# Designing a nanobody against a DUF1858 domain-containing protein

The target is a DUF1858 domain-containing protein from the Terrabacteria group.

Target sequence: MIEIDADATIYQIVKDYPVIKEIMVELGFKDILKPGLLQSVGRIMSINKGCSMKNIPIIEAQNVFKANGFYLRIQD

Starting nanobody, numbered sequentially along the chain: QVQLVESGGGLVQAGGSLRLSCAASGRTSGIGFAGWFRQAPGKERESVAAINLYEGPTHYADSVKGRFTISRDNSKNTVYLQMNSLKPEDTAVYYCAALAFESSPYSEFRLYWGQGTQVTVSS

Predicted starting complex, target first:
Amino acid sequence: MIEIDADATIYQIVKDYPVIKEIMVELGFKDILKPGLLQSVGRIMSINKGCSMKNIPIIEAQNVFKANGFYLRIQD
Amino acid sequence: QVQLVESGGGLVQAGGSLRLSCAASGRTSGIGFAGWFRQAPGKERESVAAINLYEGPTHYADSVKGRFTISRDNSKNTVYLQMNSLKPEDTAVYYCAALAFESSPYSEFRLYWGQGTQVTVSS
């Protein structure tokens, strides 16, 4: 299972594993993936911060990542 | 809905400065990110600057780093782009963008655009 840091930038994790775009659409991050925003907002946002802003538990994101072969590492 | 209105564009000589403003109205409480994009004739729209409105981090395109500054005034729901040391290649229509959290049907970030403001830099 591939490990992804919940505090890594969305830009970096999508660059490393493009299939993560599908996970992010499921989690409600679709518009961040648009051209220009991924290269800008995506460099200053993470899954952890996005879940906090959406007021959803990070464990729910971890479960969606797990279902797709990724372990979302949550610090603290 | 969120509405964005840009202002501050115009004609300026190379080396000059302009300050663009983007005023947000409507349901502004969910806006988490704002940014500026530009589109020159015959080119694709490109990101210029972005700001995380909760925490403050910014990002700049390499072509504008050190010359442009994005900022906000929380009391006015307004984001600014200070453009210094302007060059003819900065000539473009500048668009404000905002990424807002919306709860319908479930939590999603939604992208909103302004109508754009023209910036023309003469040599």

The structures and binding effects described here may be plausible, but all are computed, not measured.

## A50P + H59D + L111Y

The A50P + H59D + L111Y change is predicted to hurt. In the starting design, our first reference, Ala50 and His59 of CDR2 touch target Ser40, His59 also touches target Arg43, and Leu111 of CDR3 meets target Asp31 and Leu37. The variant has no reliable docking arrangement, so we cannot trace the damage to one edit.

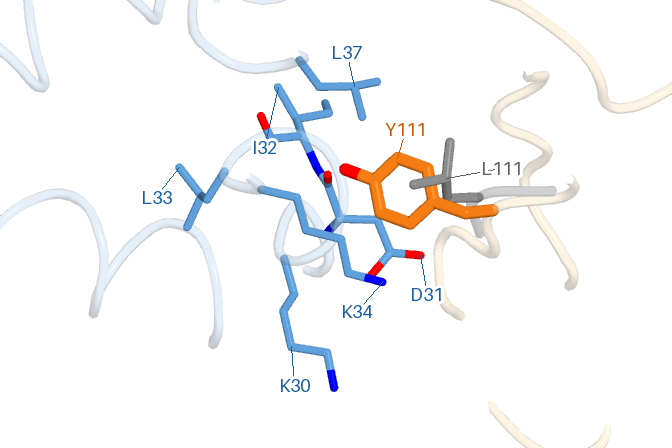
L111Y near target Asp31 and Leu37, with the variant overlaid on the earlier pose (old side chain gray, new one orange, target residues blue). In every panel, a dashed line is a polar contact in that particular model; the text goes by what most predictions agree on, which may be fewer bonds.

## L111A

Variant L111A behaves as an improved binder in the model and becomes the reference. Alanine keeps the backbone hydrogen bond and packing with target Asp31 but gives up target Leu37, which framework Trp113 now touches. Although framework Ser47 loses its contacts, the smaller side chain may let the binder settle more comfortably.

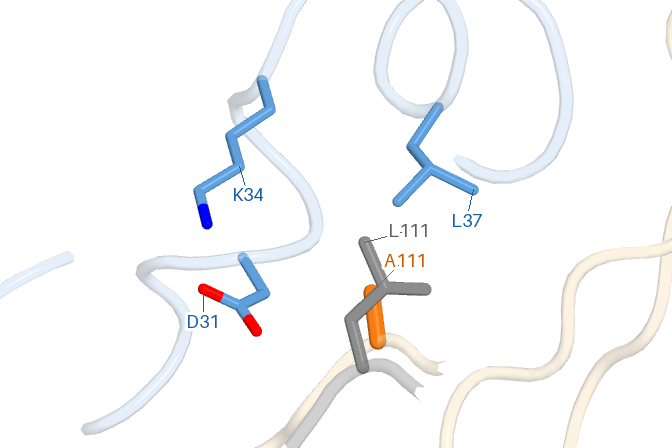
L111A beside target Asp31, Lys34 and Leu37.

## N52R + E55D

N52R + E55D is classed as affinity-enhancing by prediction, and both CDR2 edits are kept. Asn52 only grazes the target, whereas arginine hydrogen-bonds to the backbone of target Ile44 and lies against target Lys49. Asp55 preserves the salt bridge that glutamate makes with that lysine. The new bond may outweigh the repulsion between arginine and lysine, though neither edit is tested alone.

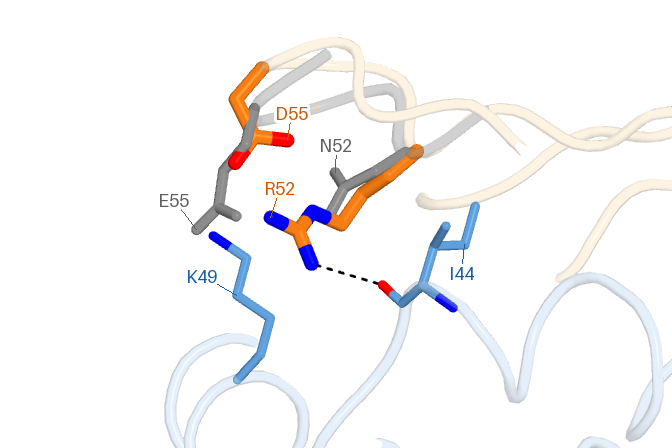
N52R and E55D with target Ile44 and Lys49.

## Y54D

The Y54D change is predicted to help and is carried forward. Tyr54 of CDR2 has no persistent contact in the reference, while aspartate forms a salt bridge with target Lys49. An extra negative charge plausibly suits a spot where that lysine and the binder's Arg52 sit close together.

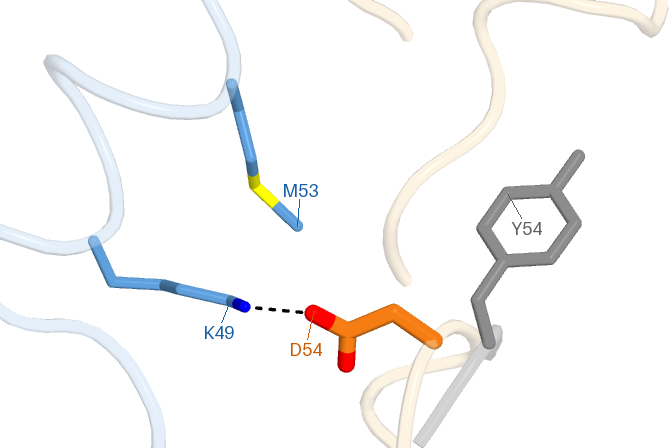
Y54D near target Lys49 and Met53.

## S107I

Variant S107I is modelled as a compromised binder and is dropped. Ser107 of CDR3 hydrogen-bonds to target Lys54 through both backbone and side chain. Isoleucine merely rests against the lysine, and hydrophobic contacts gained elsewhere apparently cannot repay the lost bonds.

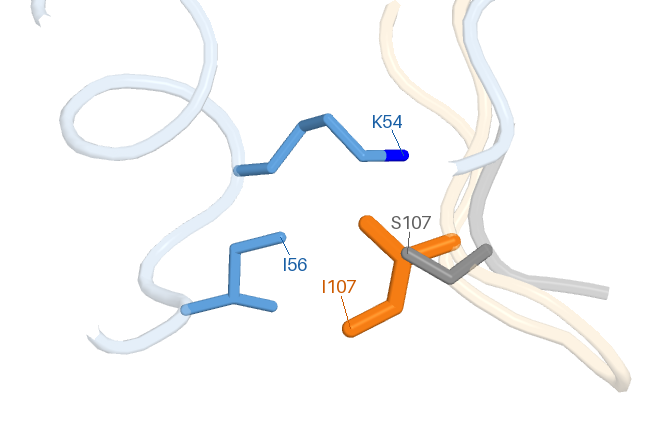
S107I with target Lys54 and Ile56.

## G32E

The prediction for G32E is affinity-neutral, so the reference stands. Gly32 of CDR1 hardly reaches target Met53, and glutamate does pack against it. Methionine offers the carboxylate no charged partner, which may explain why the added contact brings no clear gain.

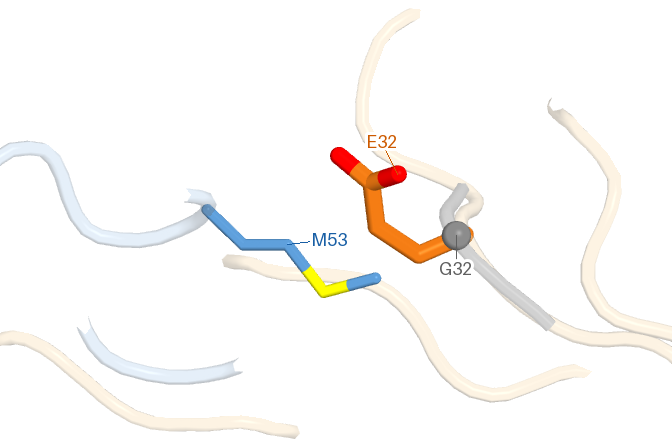
G32E beside target Met53.

## F33D + E108L

The F33D + E108L change is predicted to hurt badly, and neither edit is kept. Phe33 of CDR1 covers a hydrophobic patch of target Val41, Ile44, Met45 and Met53. Glu108 of CDR3 touches target Gly28 and hydrogen-bonds to the backbone of target Lys30. No dependable pose emerges for the variant. Burying a charge in the patch could be costly, as could removing the glutamate's bond.

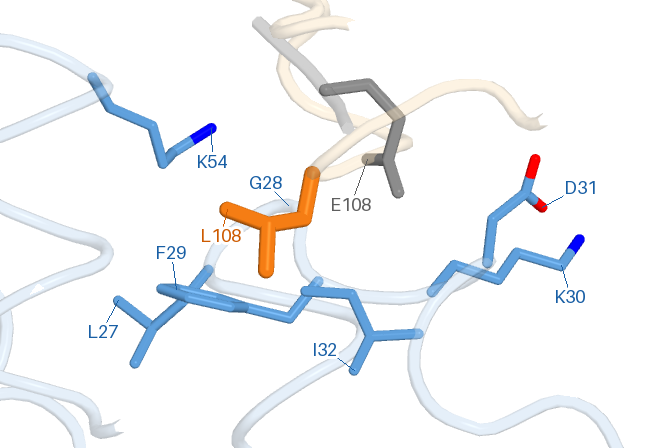
E108L near target Gly28 and Lys30, with the variant overlaid on the earlier pose.

## I51V + L99F

Variant I51V + L99F behaves as a much poorer binder in the model and is discarded. Position 51 in CDR2 only brushes target Ile44 with either residue. In CDR3, Leu99 touches target Ile32, but phenylalanine contacts target Leu37 and Val41 instead. The binder's Phe109 also loses its backbone hydrogen bond with target Gly28. The larger ring may displace the loop, although I51V could contribute.

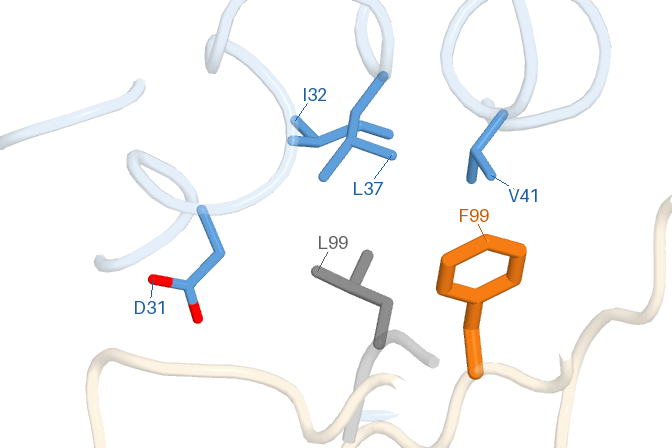
L99F among target Asp31, Ile32, Leu37 and Val41.

## D54Y + S107L

D54Y + S107L is classed as strongly affinity-reducing by prediction and is rejected. Restoring Tyr54 removes a salt bridge to target Lys49. Leu107 keeps the backbone hydrogen bond to target Lys54 but lacks serine's side-chain bond. Polar links to two lysines thus disappear together, a likely source of the decline.

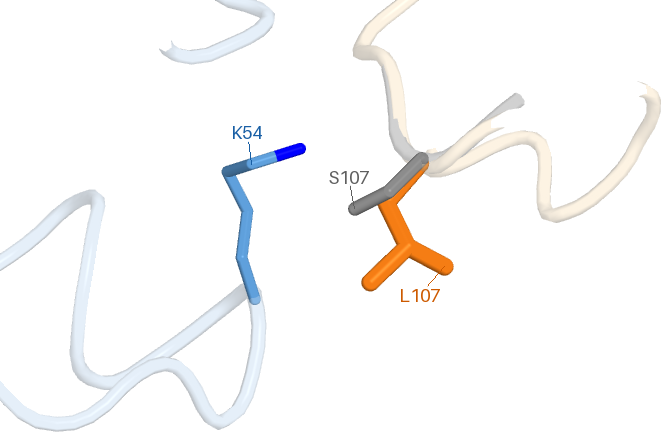
S107L beside target Lys54.

## I51E + H59S

The I51E + H59S change is expected to hurt severely, so the reference stays. His59 packs and hydrogen-bonds with target Arg43, while the shorter serine bonds to the backbone of target Ser40. Glu51, like isoleucine, scarcely meets target Ile44. Position 51 usually points into the nanobody core, so a charge there may disturb the fold, which these contacts would not reveal.

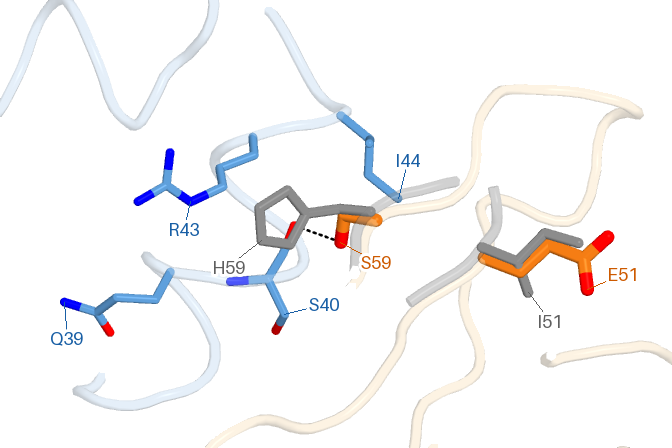
H59S and I51E near target Ser40, Arg43 and Ile44.

## T58I + S107L

Variant T58I + S107L is modelled as a weaker binder and is set aside. Position 58 in CDR2 remains marginal to target Ile44, and Leu107 again forfeits the side-chain bond to target Lys54. The decline is smaller than with D54Y + S107L, consistent with the Asp54 salt bridge mattering in its own right.

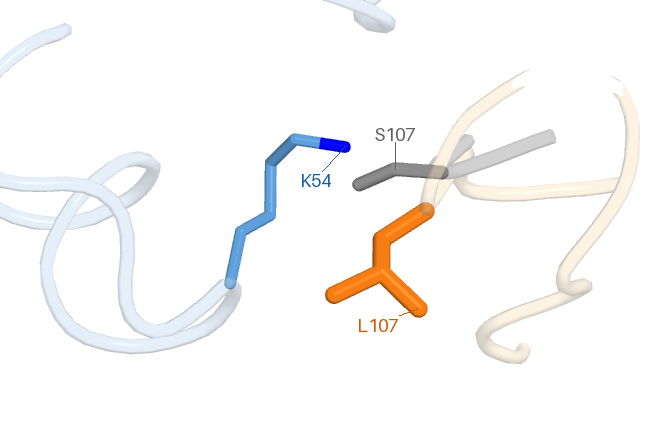
S107L next to target Lys54.

## P57Y

P57Y falls in the affinity-neutral class by prediction and is not adopted. Both proline and tyrosine at this CDR2 position lie against target Ile44. The binder's Phe37 gains a contact with target Ser40, while its His59 loses the hydrogen bond to target Arg43. The position seems to tolerate a large ring without profiting from it.

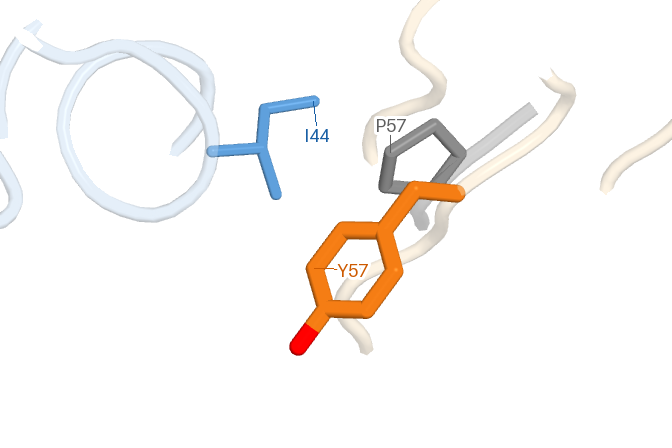
P57Y against target Ile44.

## S107T + R110Q

The S107T + R110Q change is predicted to hurt and is not kept. Position 110 in CDR3 only skims target Asp31 before and after. Thr107 retains the backbone bond to target Lys54, but its hydroxyl does not reproduce serine's bond. The extra methyl group may interfere, though losing Arg110's charge could also matter.

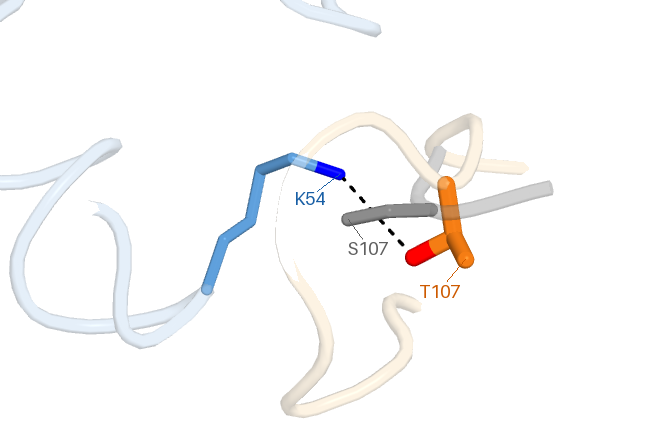
S107T beside target Lys54.

## G32A + F101V

Variant G32A + F101V behaves as a stronger binder in the model and becomes the reference. Ala32 makes a real contact with target Met53. In CDR3, Val101 keeps phenylalanine's contact with target Lys54 and also reaches Met53. The binder's Ser107 gains a hydrogen bond to the Lys54 backbone. Compact nonpolar groups appear to fit here, but we cannot divide the credit.

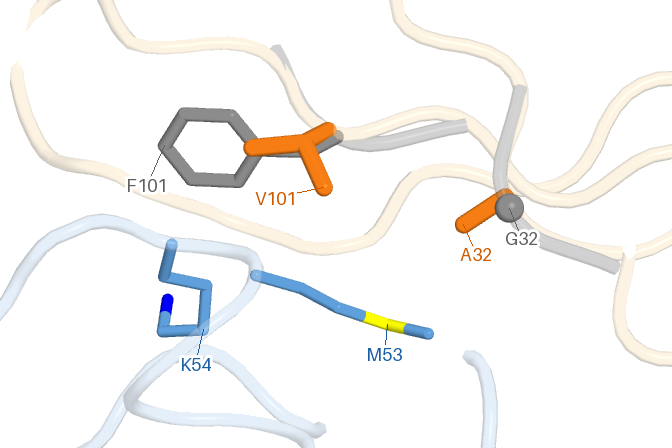
F101V and G32A with target Met53 and Lys54.

## F33V + P57L

The prediction for F33V + P57L is affinity-enhancing, and both edits are retained. Val33 keeps only target Val41 from phenylalanine's hydrophobic patch, while Leu57 takes over proline's contact with target Ile44. The contacts do not explain the gain, since packing is lost overall. Position 33 evidently need not be aromatic.

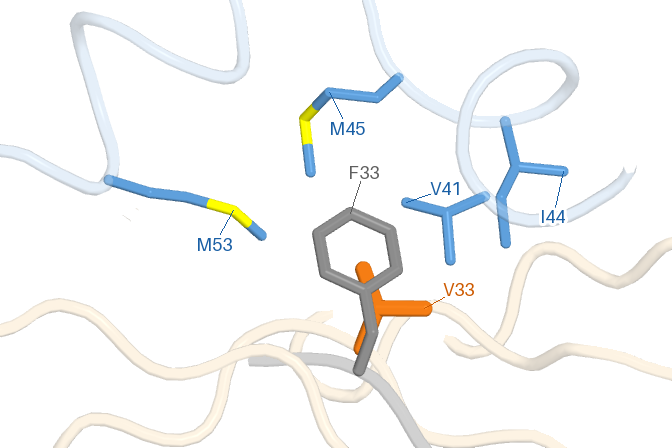
F33V facing target Val41, Ile44, Met45 and Met53.

## V101L + S107V

The V101L + S107V change is expected to hurt, leaving the reference in place. Val101 now touches only target Lys54, and leucine adds target Met53. Val107 keeps its backbone bond to Lys54 but loses serine's side-chain bond and its contact with target Ile56. Those losses fit the other results at 107, although Leu101 may share responsibility.

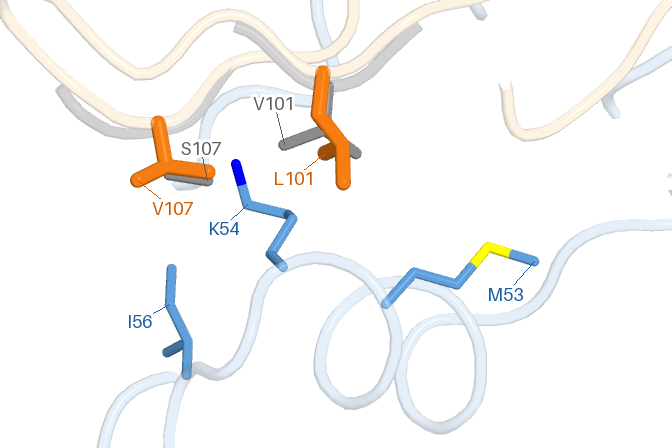
S107V and V101L near target Met53, Lys54 and Ile56.

## A34G + Y106R + R110K

Variant A34G + Y106R + R110K is modelled as an improved binder and becomes the reference. Position 34 in CDR1 makes no lasting contact with either residue, and position 110 still only skims target Asp31. In CDR3, Tyr106 has no stable partner, whereas arginine hydrogen-bonds to the backbone of target Val25 and Glu26. Carbonyls near a helix end suit a positive side chain, making Arg106 the likeliest contributor, though it is not tested alone.

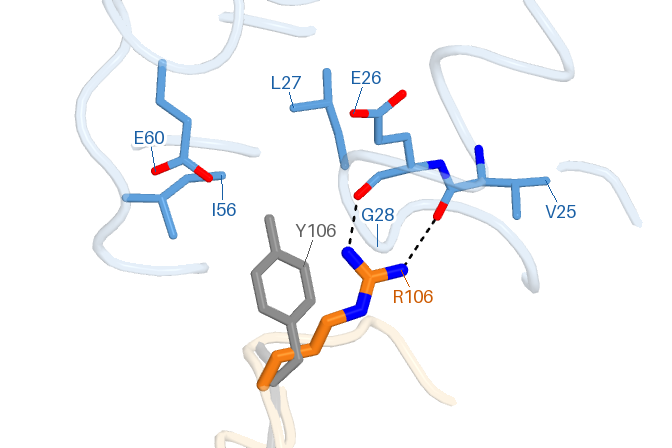
Y106R near target Val25, Glu26, Leu27 and Gly28.

## A50P

A50P is classed as affinity-neutral by prediction and is not adopted. Proline keeps alanine's contact with target Ser40 and adds target Ile44, while framework Phe37 and Ser47 also meet Ser40. These additions bring no clear benefit. Proline's tolerance here hints that H59D or L111Y harmed the first variant, though the surrounding sequence has since changed.

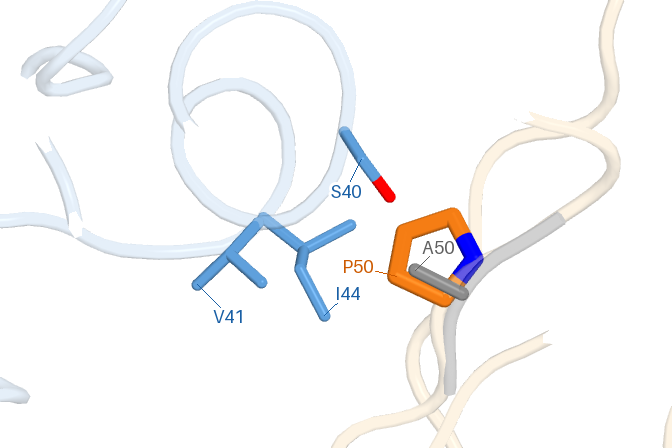
A50P with target Ser40, Val41 and Ile44.

## The resulting design

The best design combines G32A + F33V + A34G + N52R + Y54D + E55D + P57L + F101V + Y106R + R110K + L111A and is predicted to bind far better than the start.

Final sequence: QVQLVESGGGLVQAGGSLRLSCAASGRTSGIAVGGWFRQAPGKERESVAAIRLDDGLTHYADSVKGRFTISRDNSKNTVYLQMNSLKPEDTAVYYCAALAVESSPRSEFKAYWGQGTQVTVSS

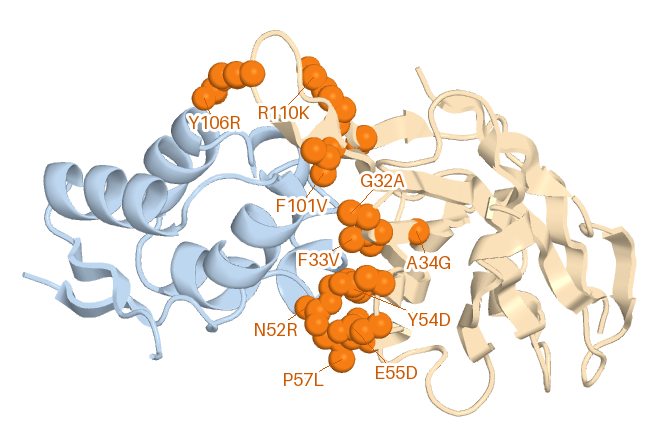
The final complex, with the target pale blue, the binder pale orange and side chains that differ from the start as orange spheres.

## What this target wants from a binder

The predictions favor polar partners for two target lysines. Binder Asp54 supplies a negative charge for Lys49, and binder Ser107 bonds to Lys54. Every variant replacing that serine fares worse, even the one with threonine. The target's backbone offers further anchors: Ile44 for binder Arg52, Val25 and Glu26 for binder Arg106, and Gly28 for the backbone of binder Phe109.

For packing, the models favor modest nonpolar side chains on the binder. Ala32 meets target Met53, Val33 meets Val41, Leu57 meets Ile44, Leu99 meets Ile32, Val101 meets Lys54 and Ala111 meets Asp31. The binder's aromatic residues complete the interface, with Phe109 spanning target Phe29, Ile32, Gly50, Met53 and Lys54, Phe37 and Trp113 flanking target Leu37, and His59 lying against target Arg43.

The clearest things to avoid, by prediction, are isoleucine at binder position 107 and giving up Asp54 or Ala111 for the original tyrosine or leucine. Acidic residues at 33 or 51, large rings at 99 or 111, and replacements for His59 or Glu108 also look unfavorable, though that evidence comes only from combined edits.